# Mutational analysis of a nanobody designed against a Fic protein

The target was the Fic (filamentation induced by cAMP) protein from Bacilli, possibly a single domain of it: MTLDVNKEELTILGIPFDNFSDMNNLIHTYHQTANSKNEIIKQLAKILDNLNYFHPFREGNERTQREVILSLALSKGYSAQIRVEQDDEIYNLYMDGTVYDDLSKLEELFDKILN

The starting binder was a 126-residue nanobody: EVQLVESGGGLVQPGGSLRLSCAASGRTSSINSMAWYRQAPGKGRELVAGIILNKYVDYADSVKGRFTISRDNAKNTLYLQMNSLRPEDTAVYYCVASEGLLRLRNLPREELYDYWGQGTLVTVSS

In silico complex, binder last:
């Protein structure tokens, strides 16, 4: 399954229009170049980092970010479900990566959850 | 809705200390991010210190080691302890809050803070 995120789909997901081209470029690059598991991990982390920047987690919208990430992983044959409530380590990696803009923590997160 | 009211600003000499307070009222249970912004005369607003979920803190480089942010959830009050004040700390200080989990580093986005106080003036001068 190939996720082709466009302007209207980003708007439905609640992503502001002025950020459309940046996110579309990252997702396009992912579809074109993320072929190994390690590269998928790195690019999913970069996409999540940018999603958190443009469309930060709020109560009631966390499903949108995680659905985008899950769809991108599924398109490469993996699952990547971010379940912070089930594991303190997963929670801390997600929070450190998000609040402190620490891409390596998000990469570690995906290394642990990508299956 | 959430209302934020700052207090504690004033005139202080260089090297002095002030403690700013921000009383939050209304539907505060949904607030995940709080911060202090400041705006010096003729300048843009800048993030001074932020606190996420009463746990994750960060500071602007210009104030690190001199300022301390803290939050008392029982009193719904955000604090900024400012020590070793310098003339360049002169600014209007704003208490801000958001329901989102906001980034504190690398181009934090002030427009994502839903609620803003009126500001309190801090003047550091001889």
């Amino acid at each position: 399954m190939t996720l082709d995120v466009n302007k209207e789909e980003l708007t439905i997901l609640g992503i502001p229009f002025d950020n459309f081209s940046d996110m579309n470029n990252l997702i396009h690059t992912y579809h074109q170049t993320a072929n190994s598991k390690n590269e998928i991990i790195k690019q999913l982390a970069k996409i999540l980092d940018n999603l958190n920047y443009f469309h930060p987690f709020r109560e009631g919208n966390e499903r949108t970010q995680r659905e985008v990430i899950l769809s991108l992983a599924l398109s490469k044959g993996y699952s990547a479900q971010i379940r912070v409530e089930q594991d303190d380590e997963i929670y801390n990696l997600y929070m450190d990566g998000t609040v402190y803009d620490d891409l390596s923590k998000l990469e570690e997160l995906f290394d642990k959850i990508l299956n | 809705e959430v209302q934020l009211v700052e207090s504690g600003g004033g005139l202080v000499q260089p090297g002095g200390s002030l403690r700013l307070s921000c009383a939050a009222s209304g539907r505060t249970s949904s607030i995940n991010s709080m911060a202090w912004y400041r705006q010096a005369p003729g300048k843009g607003r800048e993030l001074v210190a932020g606190i996420i979920l009463n746990k994750y803190v960060d500071y602007a480089d210009s104030v690190k080691g001199r300022f301390t942010i803290s939050r008392d959830n029982a009193k719904n009050t955000l604090y900024l302890q400012m020590n070793s004040l310098r003339p360049e700390d002169t600014a209007v200080y704003y208490c801000v809050a958001s329901e989102g989990l906001l980034r504190l580093r690398n181009l934090p986005r002030e427009e994502l803070y839903d609620y803003w106080g009126q500001g309190t003036l801090v003047t550091v001068s001889s």

The site comprised two target segments, each running from a helix into a loop. The nanobody's CDR3 contacted the first, from Asp49 to Arg58, and shared the second, from Met95 to Asp101, with CDR2. Numbering is sequential along each chain and follows no antibody scheme.

Each mutant was made from, and compared with, the best design so far, termed the template. All structures and outcomes were computed predictions, untested by experiment.

## 1. Lysine in place of Leu101

Binder Leu101 lay against target Phe57 and Met95 and shared a main-chain hydrogen bond with Phe57. Lysine here was predicted to weaken binding. No reliable pose emerged, but a charge probably suited these nonpolar neighbours poorly.

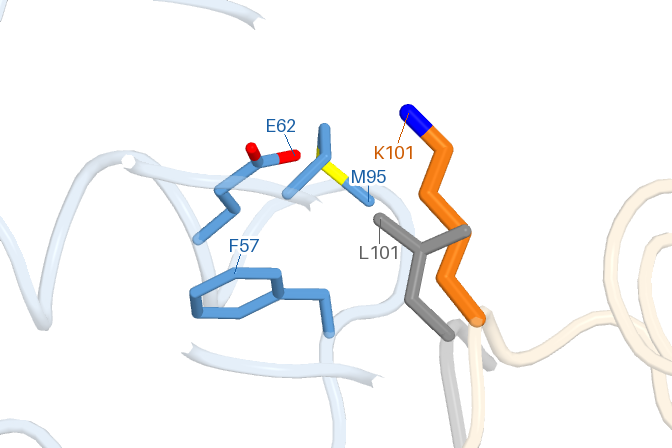
Lysine (orange) in place of Leu101 (gray), with target Phe57, Glu62 and Met95 (blue). Throughout, dashed lines are the polar contacts of just the one model drawn; the text follows the consensus of the predictions, so the two can differ.

## 2. Glutamate in place of both Leu101 and Asp114

These mutations altered the same leucine and the binder's salt bridge to target Arg58. The mutant ranked lower and could not be placed confidently. Charge at position 101 may again have been responsible, although neither mutation was examined alone.

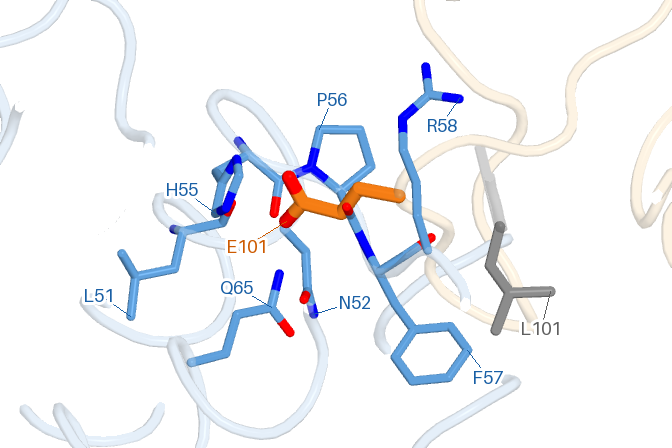
Glutamate in place of Leu101, laid onto the template's pose, with target Pro56, Phe57 and Arg58.

## 3. Leucine in place of Arg105

Binder Arg105 rested against target Tyr100. Leucine brought a predicted loss, with the pose left uncertain. A short, branched side chain may have been unable to lie along the aromatic ring as arginine can.

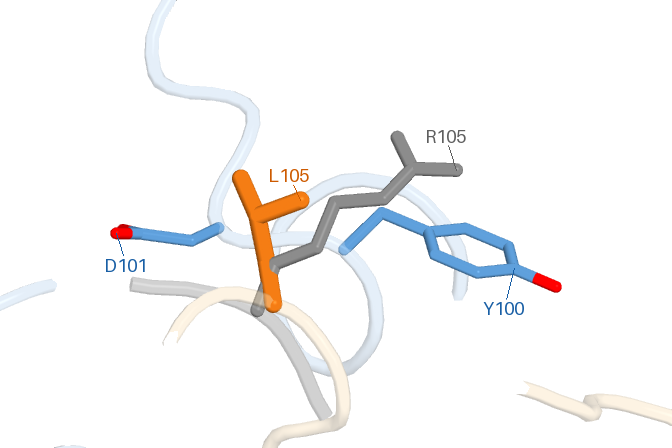
Leucine in place of Arg105, with target Tyr100 and Asp101.

## 4. Lysine in place of Leu107

Binder Leu107 hydrogen-bonded to target Tyr53 through its backbone. The lysine mutant was expected to be a stronger binder and became the template. It made the same bond, so the contacts did not explain the gain.

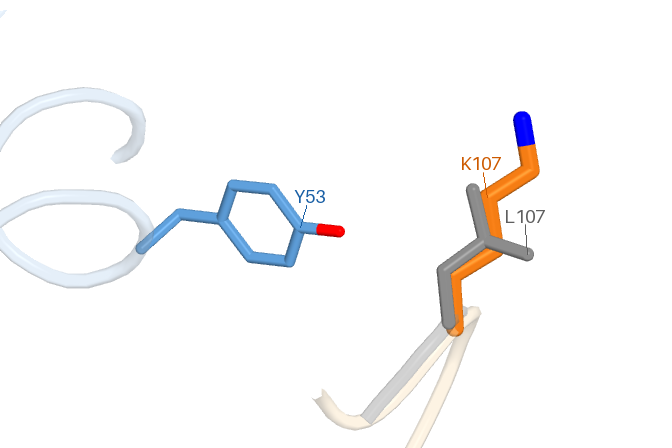
Lysine in place of Leu107, with target Tyr53.

## 5. Arginine in place of Tyr56

In the template's CDR2, Tyr56 touched target Met95, Val99 and Tyr100. Arginine produced a large predicted loss. No dependable pose was found, but this largely hydrophobic patch plausibly favored a ring over a flexible, charged chain.

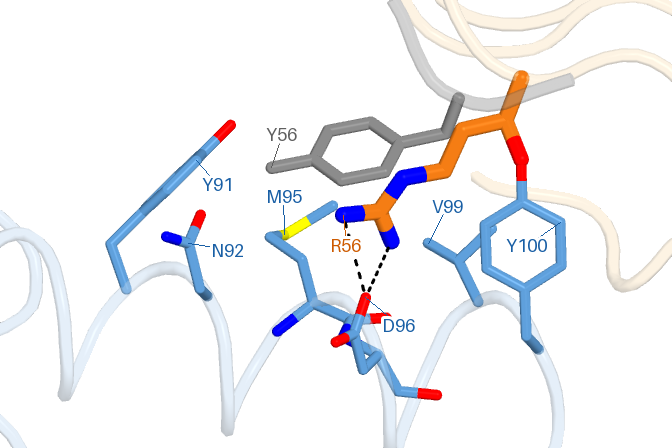
Arginine in place of Tyr56, with target Met95, Val99 and Tyr100.

## 6. Isoleucine in place of Leu101

This mutation moved the branch point of the side chain facing target Phe57 and Met95. The mutant ranked about level with the template and was not kept. Isoleucine retained the main-chain bond and the Met95 contact but no longer packed against Phe57. Elsewhere, binder Leu53, Tyr56 and Arg105 gained contacts with target Met95, Tyr91 and Val99, respectively. Hydrophobicity seemed to matter more here than exact shape.

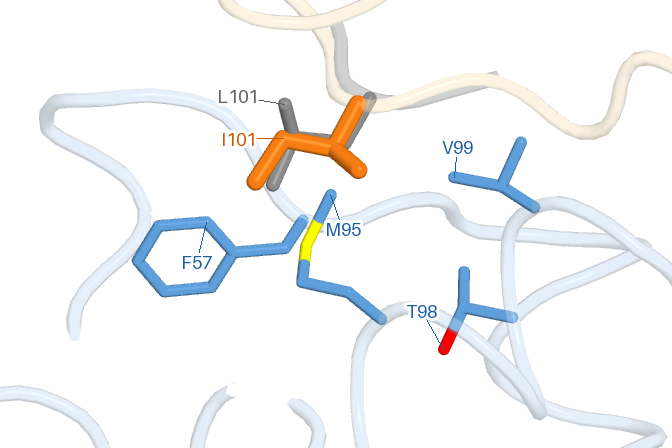
Isoleucine in place of Leu101, with target Phe57 and Met95.

## 7. Asparagine in place of Ile52, proline in place of Arg105

Binder Ile52 and Arg105 contacted target Val99 and Tyr100, respectively. The double mutant ranked far lower, with no trustworthy pose. Asparagine may have removed a hydrophobic contact, or proline may have distorted CDR3.

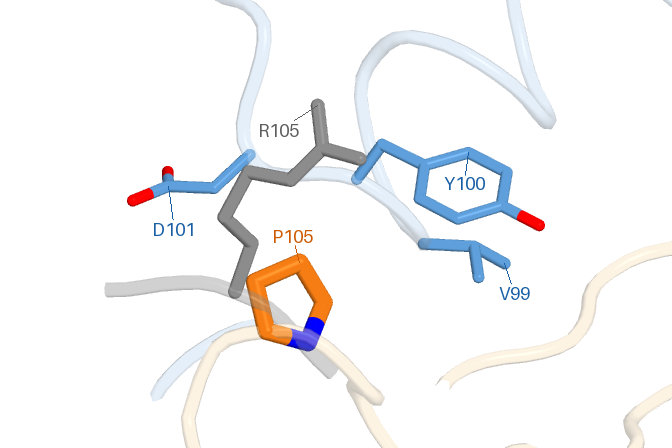
Proline in place of Arg105, with target Val99, Tyr100 and Asp101.

## 8. Histidine in place of Gly100, tyrosine in place of Arg103

Binder Gly100 only grazed target Phe57 and Arg58, whereas Arg103 formed salt bridges with target Asp49 and Asp101 and lay against Tyr53. The pair was predicted to weaken binding greatly. The pose was unresolved; loss of the salt bridges was a plausible cause, though histidine may have contributed.

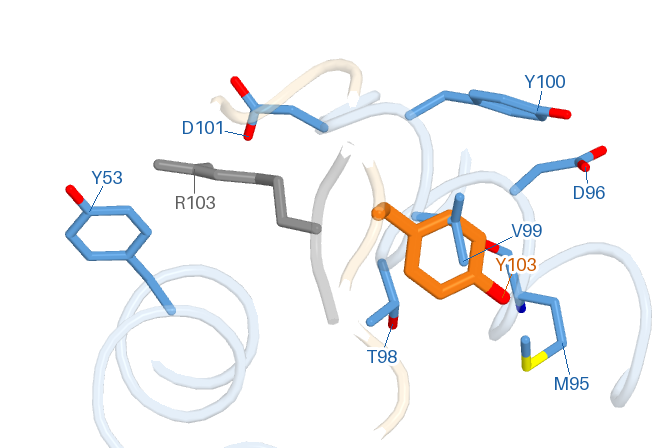
Tyrosine in place of Arg103, laid onto the template's pose, with target Tyr53 and Asp101.

## 9. Glycine in place of Arg105

This mutation removed the binder side chain that leaned on target Tyr100. A large predicted loss followed, and the binder could not be positioned reliably. Glycine fared worse than leucine had, perhaps because it both abolished the packing and loosened the loop.

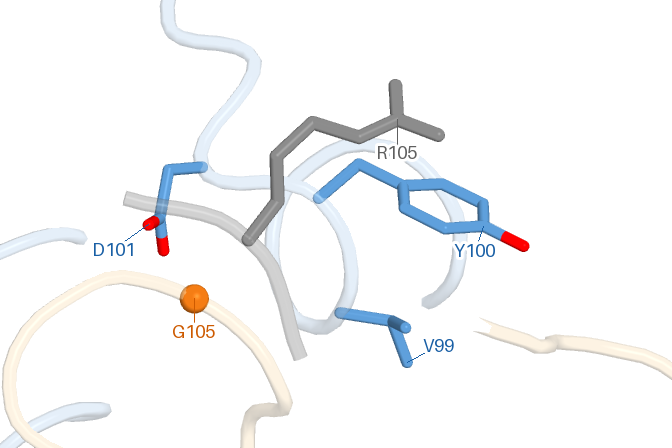
Glycine in place of Arg105, with target Val99, Tyr100 and Asp101.

## 10. Threonine in place of both Val57 and Ser98

The backbone of binder Val57 hydrogen-bonded to target Tyr100, while Ser98 scarcely reached target Arg58. This mutant was expected to be a much weaker binder. Its pose was uncertain, and the template's contacts offered no clear explanation.

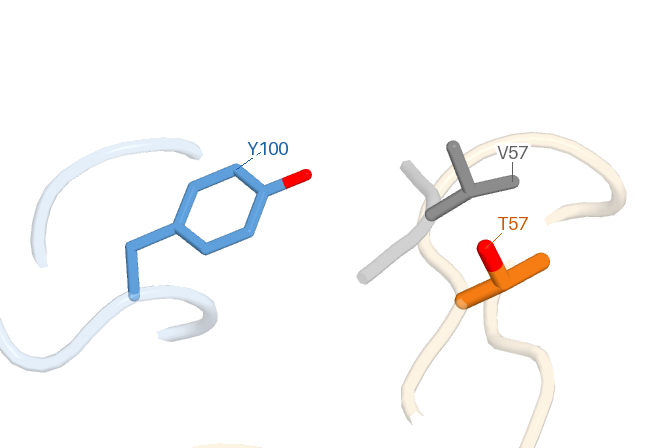
Threonine in place of Val57, with target Tyr100.

## 11. Lysine in place of Arg109

Binder Arg109 lay against target Tyr53 and hydrogen-bonded to its backbone. With lysine, the design ranked lower. Lysine kept the packing and formed a salt bridge with target Asp18, and binder Arg103 gained contact with target Val99, but the hydrogen bonds from binder positions 107 and 109 to Tyr53 disappeared. Those bonds were apparently worth more than the new ion pair.

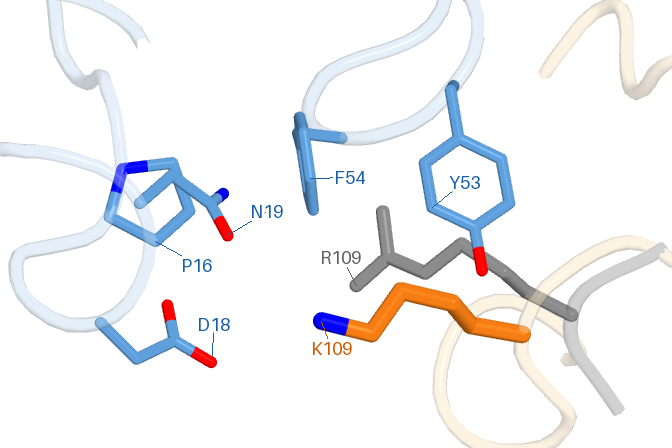
Lysine in place of Arg109, with target Asp18, Tyr53 and Phe54.

## 12. Asparagine in place of both Arg109 and Leu112

Binder Arg109 engaged target Tyr53, while Leu112 touched target Pro56 and bonded to Arg58 through its own backbone. The predicted loss was large, and no convincing pose remained. Asparagine probably lacked the reach of arginine, the nonpolar surface of leucine, or both.

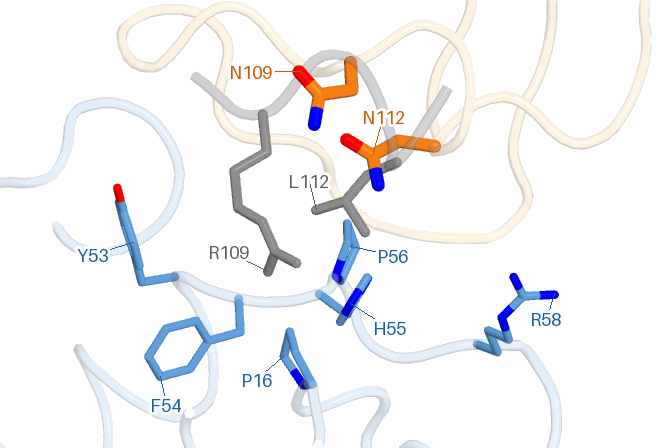
Asparagine in place of Arg109 and Leu112, with target Tyr53, Pro56 and Arg58.

## 13. Tyrosine in place of Gly100, isoleucine in place of Leu101

Binder Gly100 made only marginal contact with target Phe57 and Arg58, and Leu101 sat against target Phe57 and Met95. The mutant ranked far higher and became the template.

The new tyrosine covered target Pro56, Phe57 and Arg58, while isoleucine kept leucine's contacts and added target Glu59, which binder Leu53 also reached. Target Arg58 exchanged its bonds to binder Leu112 and Asp114 for a salt bridge with binder Glu99. Since isoleucine alone had been neutral, the gain probably came from the ring filling space that glycine left empty, possibly in cooperation with isoleucine.

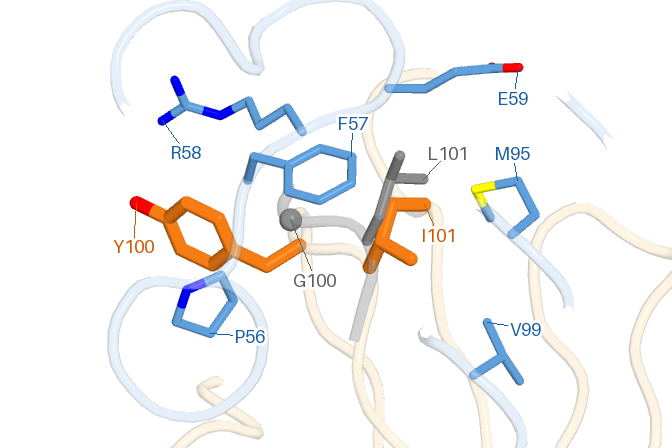
Tyrosine and isoleucine in place of Gly100 and Leu101, with target Pro56, Phe57, Arg58, Glu59 and Met95.

## 14. Leucine in place of Asp58, tyrosine in place of Leu112

In the new template, Asp58 touched target Tyr100 and Leu112 touched target Pro56. Together the mutations were predicted to weaken binding sharply. Without a reliable pose, crowding near Pro56 could not be distinguished from an effect of removing the CDR2 charge.

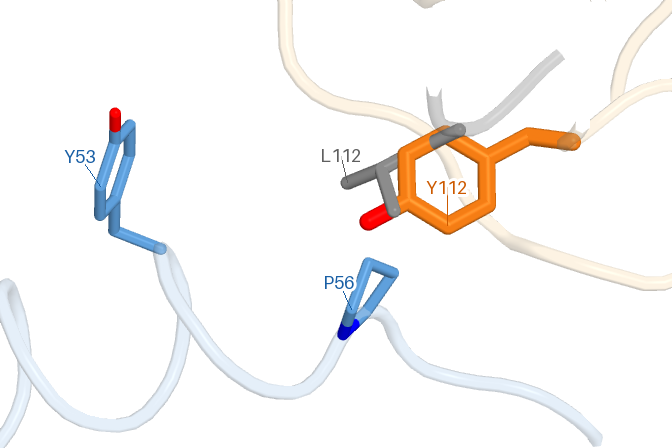
Tyrosine in place of Leu112, with target Tyr53 and Pro56.

## 15. Leucine in place of Asp58, aspartate in place of Asn106

Binder Asp58 bordered target Tyr100, and Asn106 hydrogen-bonded to target Asp101. This combination ranked far lower and had no well-defined pose. The new aspartate may have repelled Asp101, but the leucine, shared with the preceding mutant, could equally have been responsible.

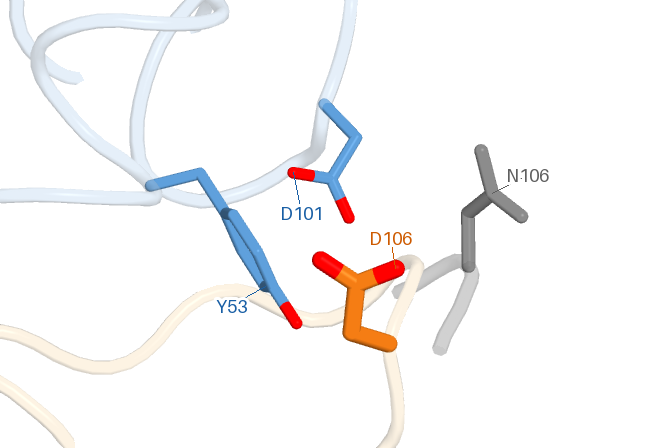
Aspartate in place of Asn106, with target Tyr53 and Asp101.

## 16. Leucine in place of Glu99, asparagine in place of Arg103

Both binder residues formed salt bridges, Glu99 with target Arg58 and Arg103 with target Asp49 and Asp101. The result was a large predicted loss. The complex could not be modelled confidently, but neutral side chains could not have kept these ion pairs, and either mutation may have been costly.

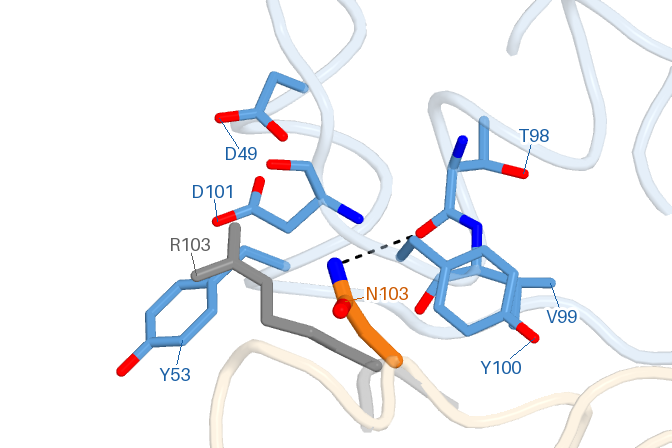
Asparagine in place of Arg103, with target Asp49, Tyr53 and Asp101.

## 17. Isoleucine in place of Val57

Binder Val57 met target Tyr100 through a backbone hydrogen bond. Predicted binding was essentially unchanged by isoleucine, and the template was retained. The bond persisted, and binder Tyr56 gained contact with target Val99. A main-chain interaction was presumably indifferent to one extra side-chain carbon.

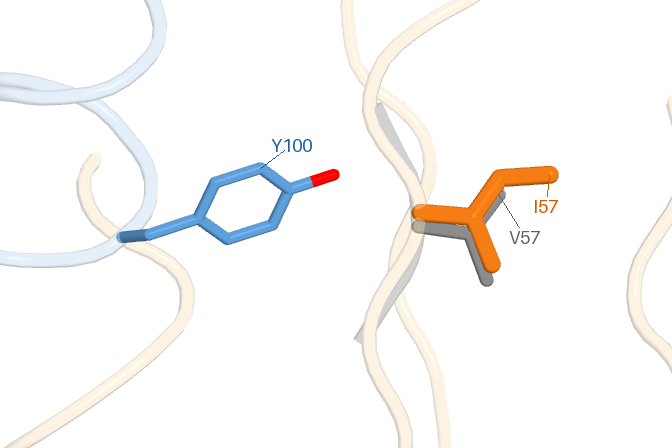
Isoleucine in place of Val57, with target Tyr100.

## 18. Serine in place of binder Tyr100, lysine in place of Arg105

The binder's Tyr100 spanned target Pro56, Phe57 and Arg58, while its Arg105 rested on the target's own Tyr100. The mutant was expected to be a far weaker binder. Serine reached only Pro56, and binder Leu53 and Ile101 lost contact with target Glu59, although binder Asp114 regained its salt bridge. Lysine preserved arginine's packing and added a main-chain bond to target Val99. The contacts thus pointed to the missing ring, though lysine was not examined alone.

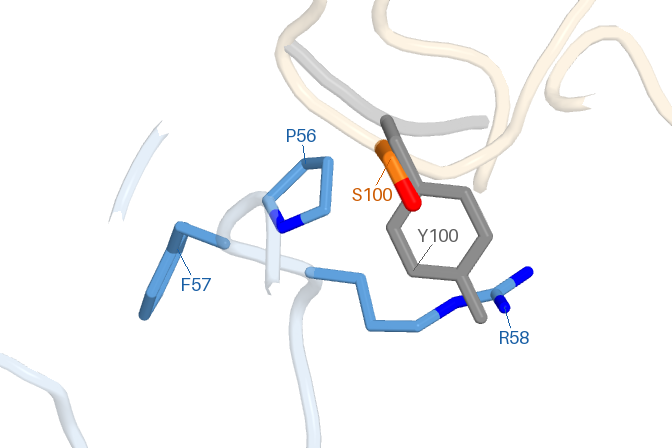
Serine in place of binder Tyr100, with target Pro56, Phe57 and Arg58.

## The final design and the target's preferences

The best design was mutant 13, which carried tyrosine in place of Gly100, isoleucine in place of Leu101 and lysine in place of Leu107. It ranked far higher than the start, and its interface was predicted with moderate confidence.

Its sequence was: EVQLVESGGGLVQPGGSLRLSCAASGRTSSINSMAWYRQAPGKGRELVAGIILNKYVDYADSVKGRFTISRDNAKNTLYLQMNSLRPEDTAVYYCVASEYILRLRNKPREELYDYWGQGTLVTVSS

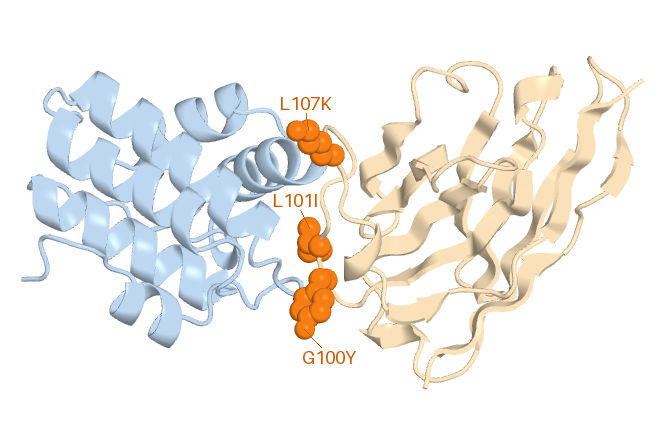
The final complex, with the target pale blue, the binder pale orange and side chains that differ from the start as orange spheres.

The predictions favored a CDR3 that covered the target loop from Pro56 to Glu59, with tyrosine at binder position 100 and an aliphatic residue at 101. They also favored lysine over leucine at 107, arginine at 109 against target Tyr53, and tyrosine at 56 and arginine at 105 against target Tyr100. Binder Glu99, Arg103 and Asn106 supplied partners for the target's charged residues, and Ile52 and Leu112 supplied nonpolar packing, although these five were varied only in double mutants.

The predictions disfavored charge at binder positions 56 and 101, beside target Met95, as well as shorter side chains at 105 and 109. Even lysine in place of Arg109 carried a predicted cost, suggesting that this target rewarded reach and hydrogen-bond geometry as well as charge.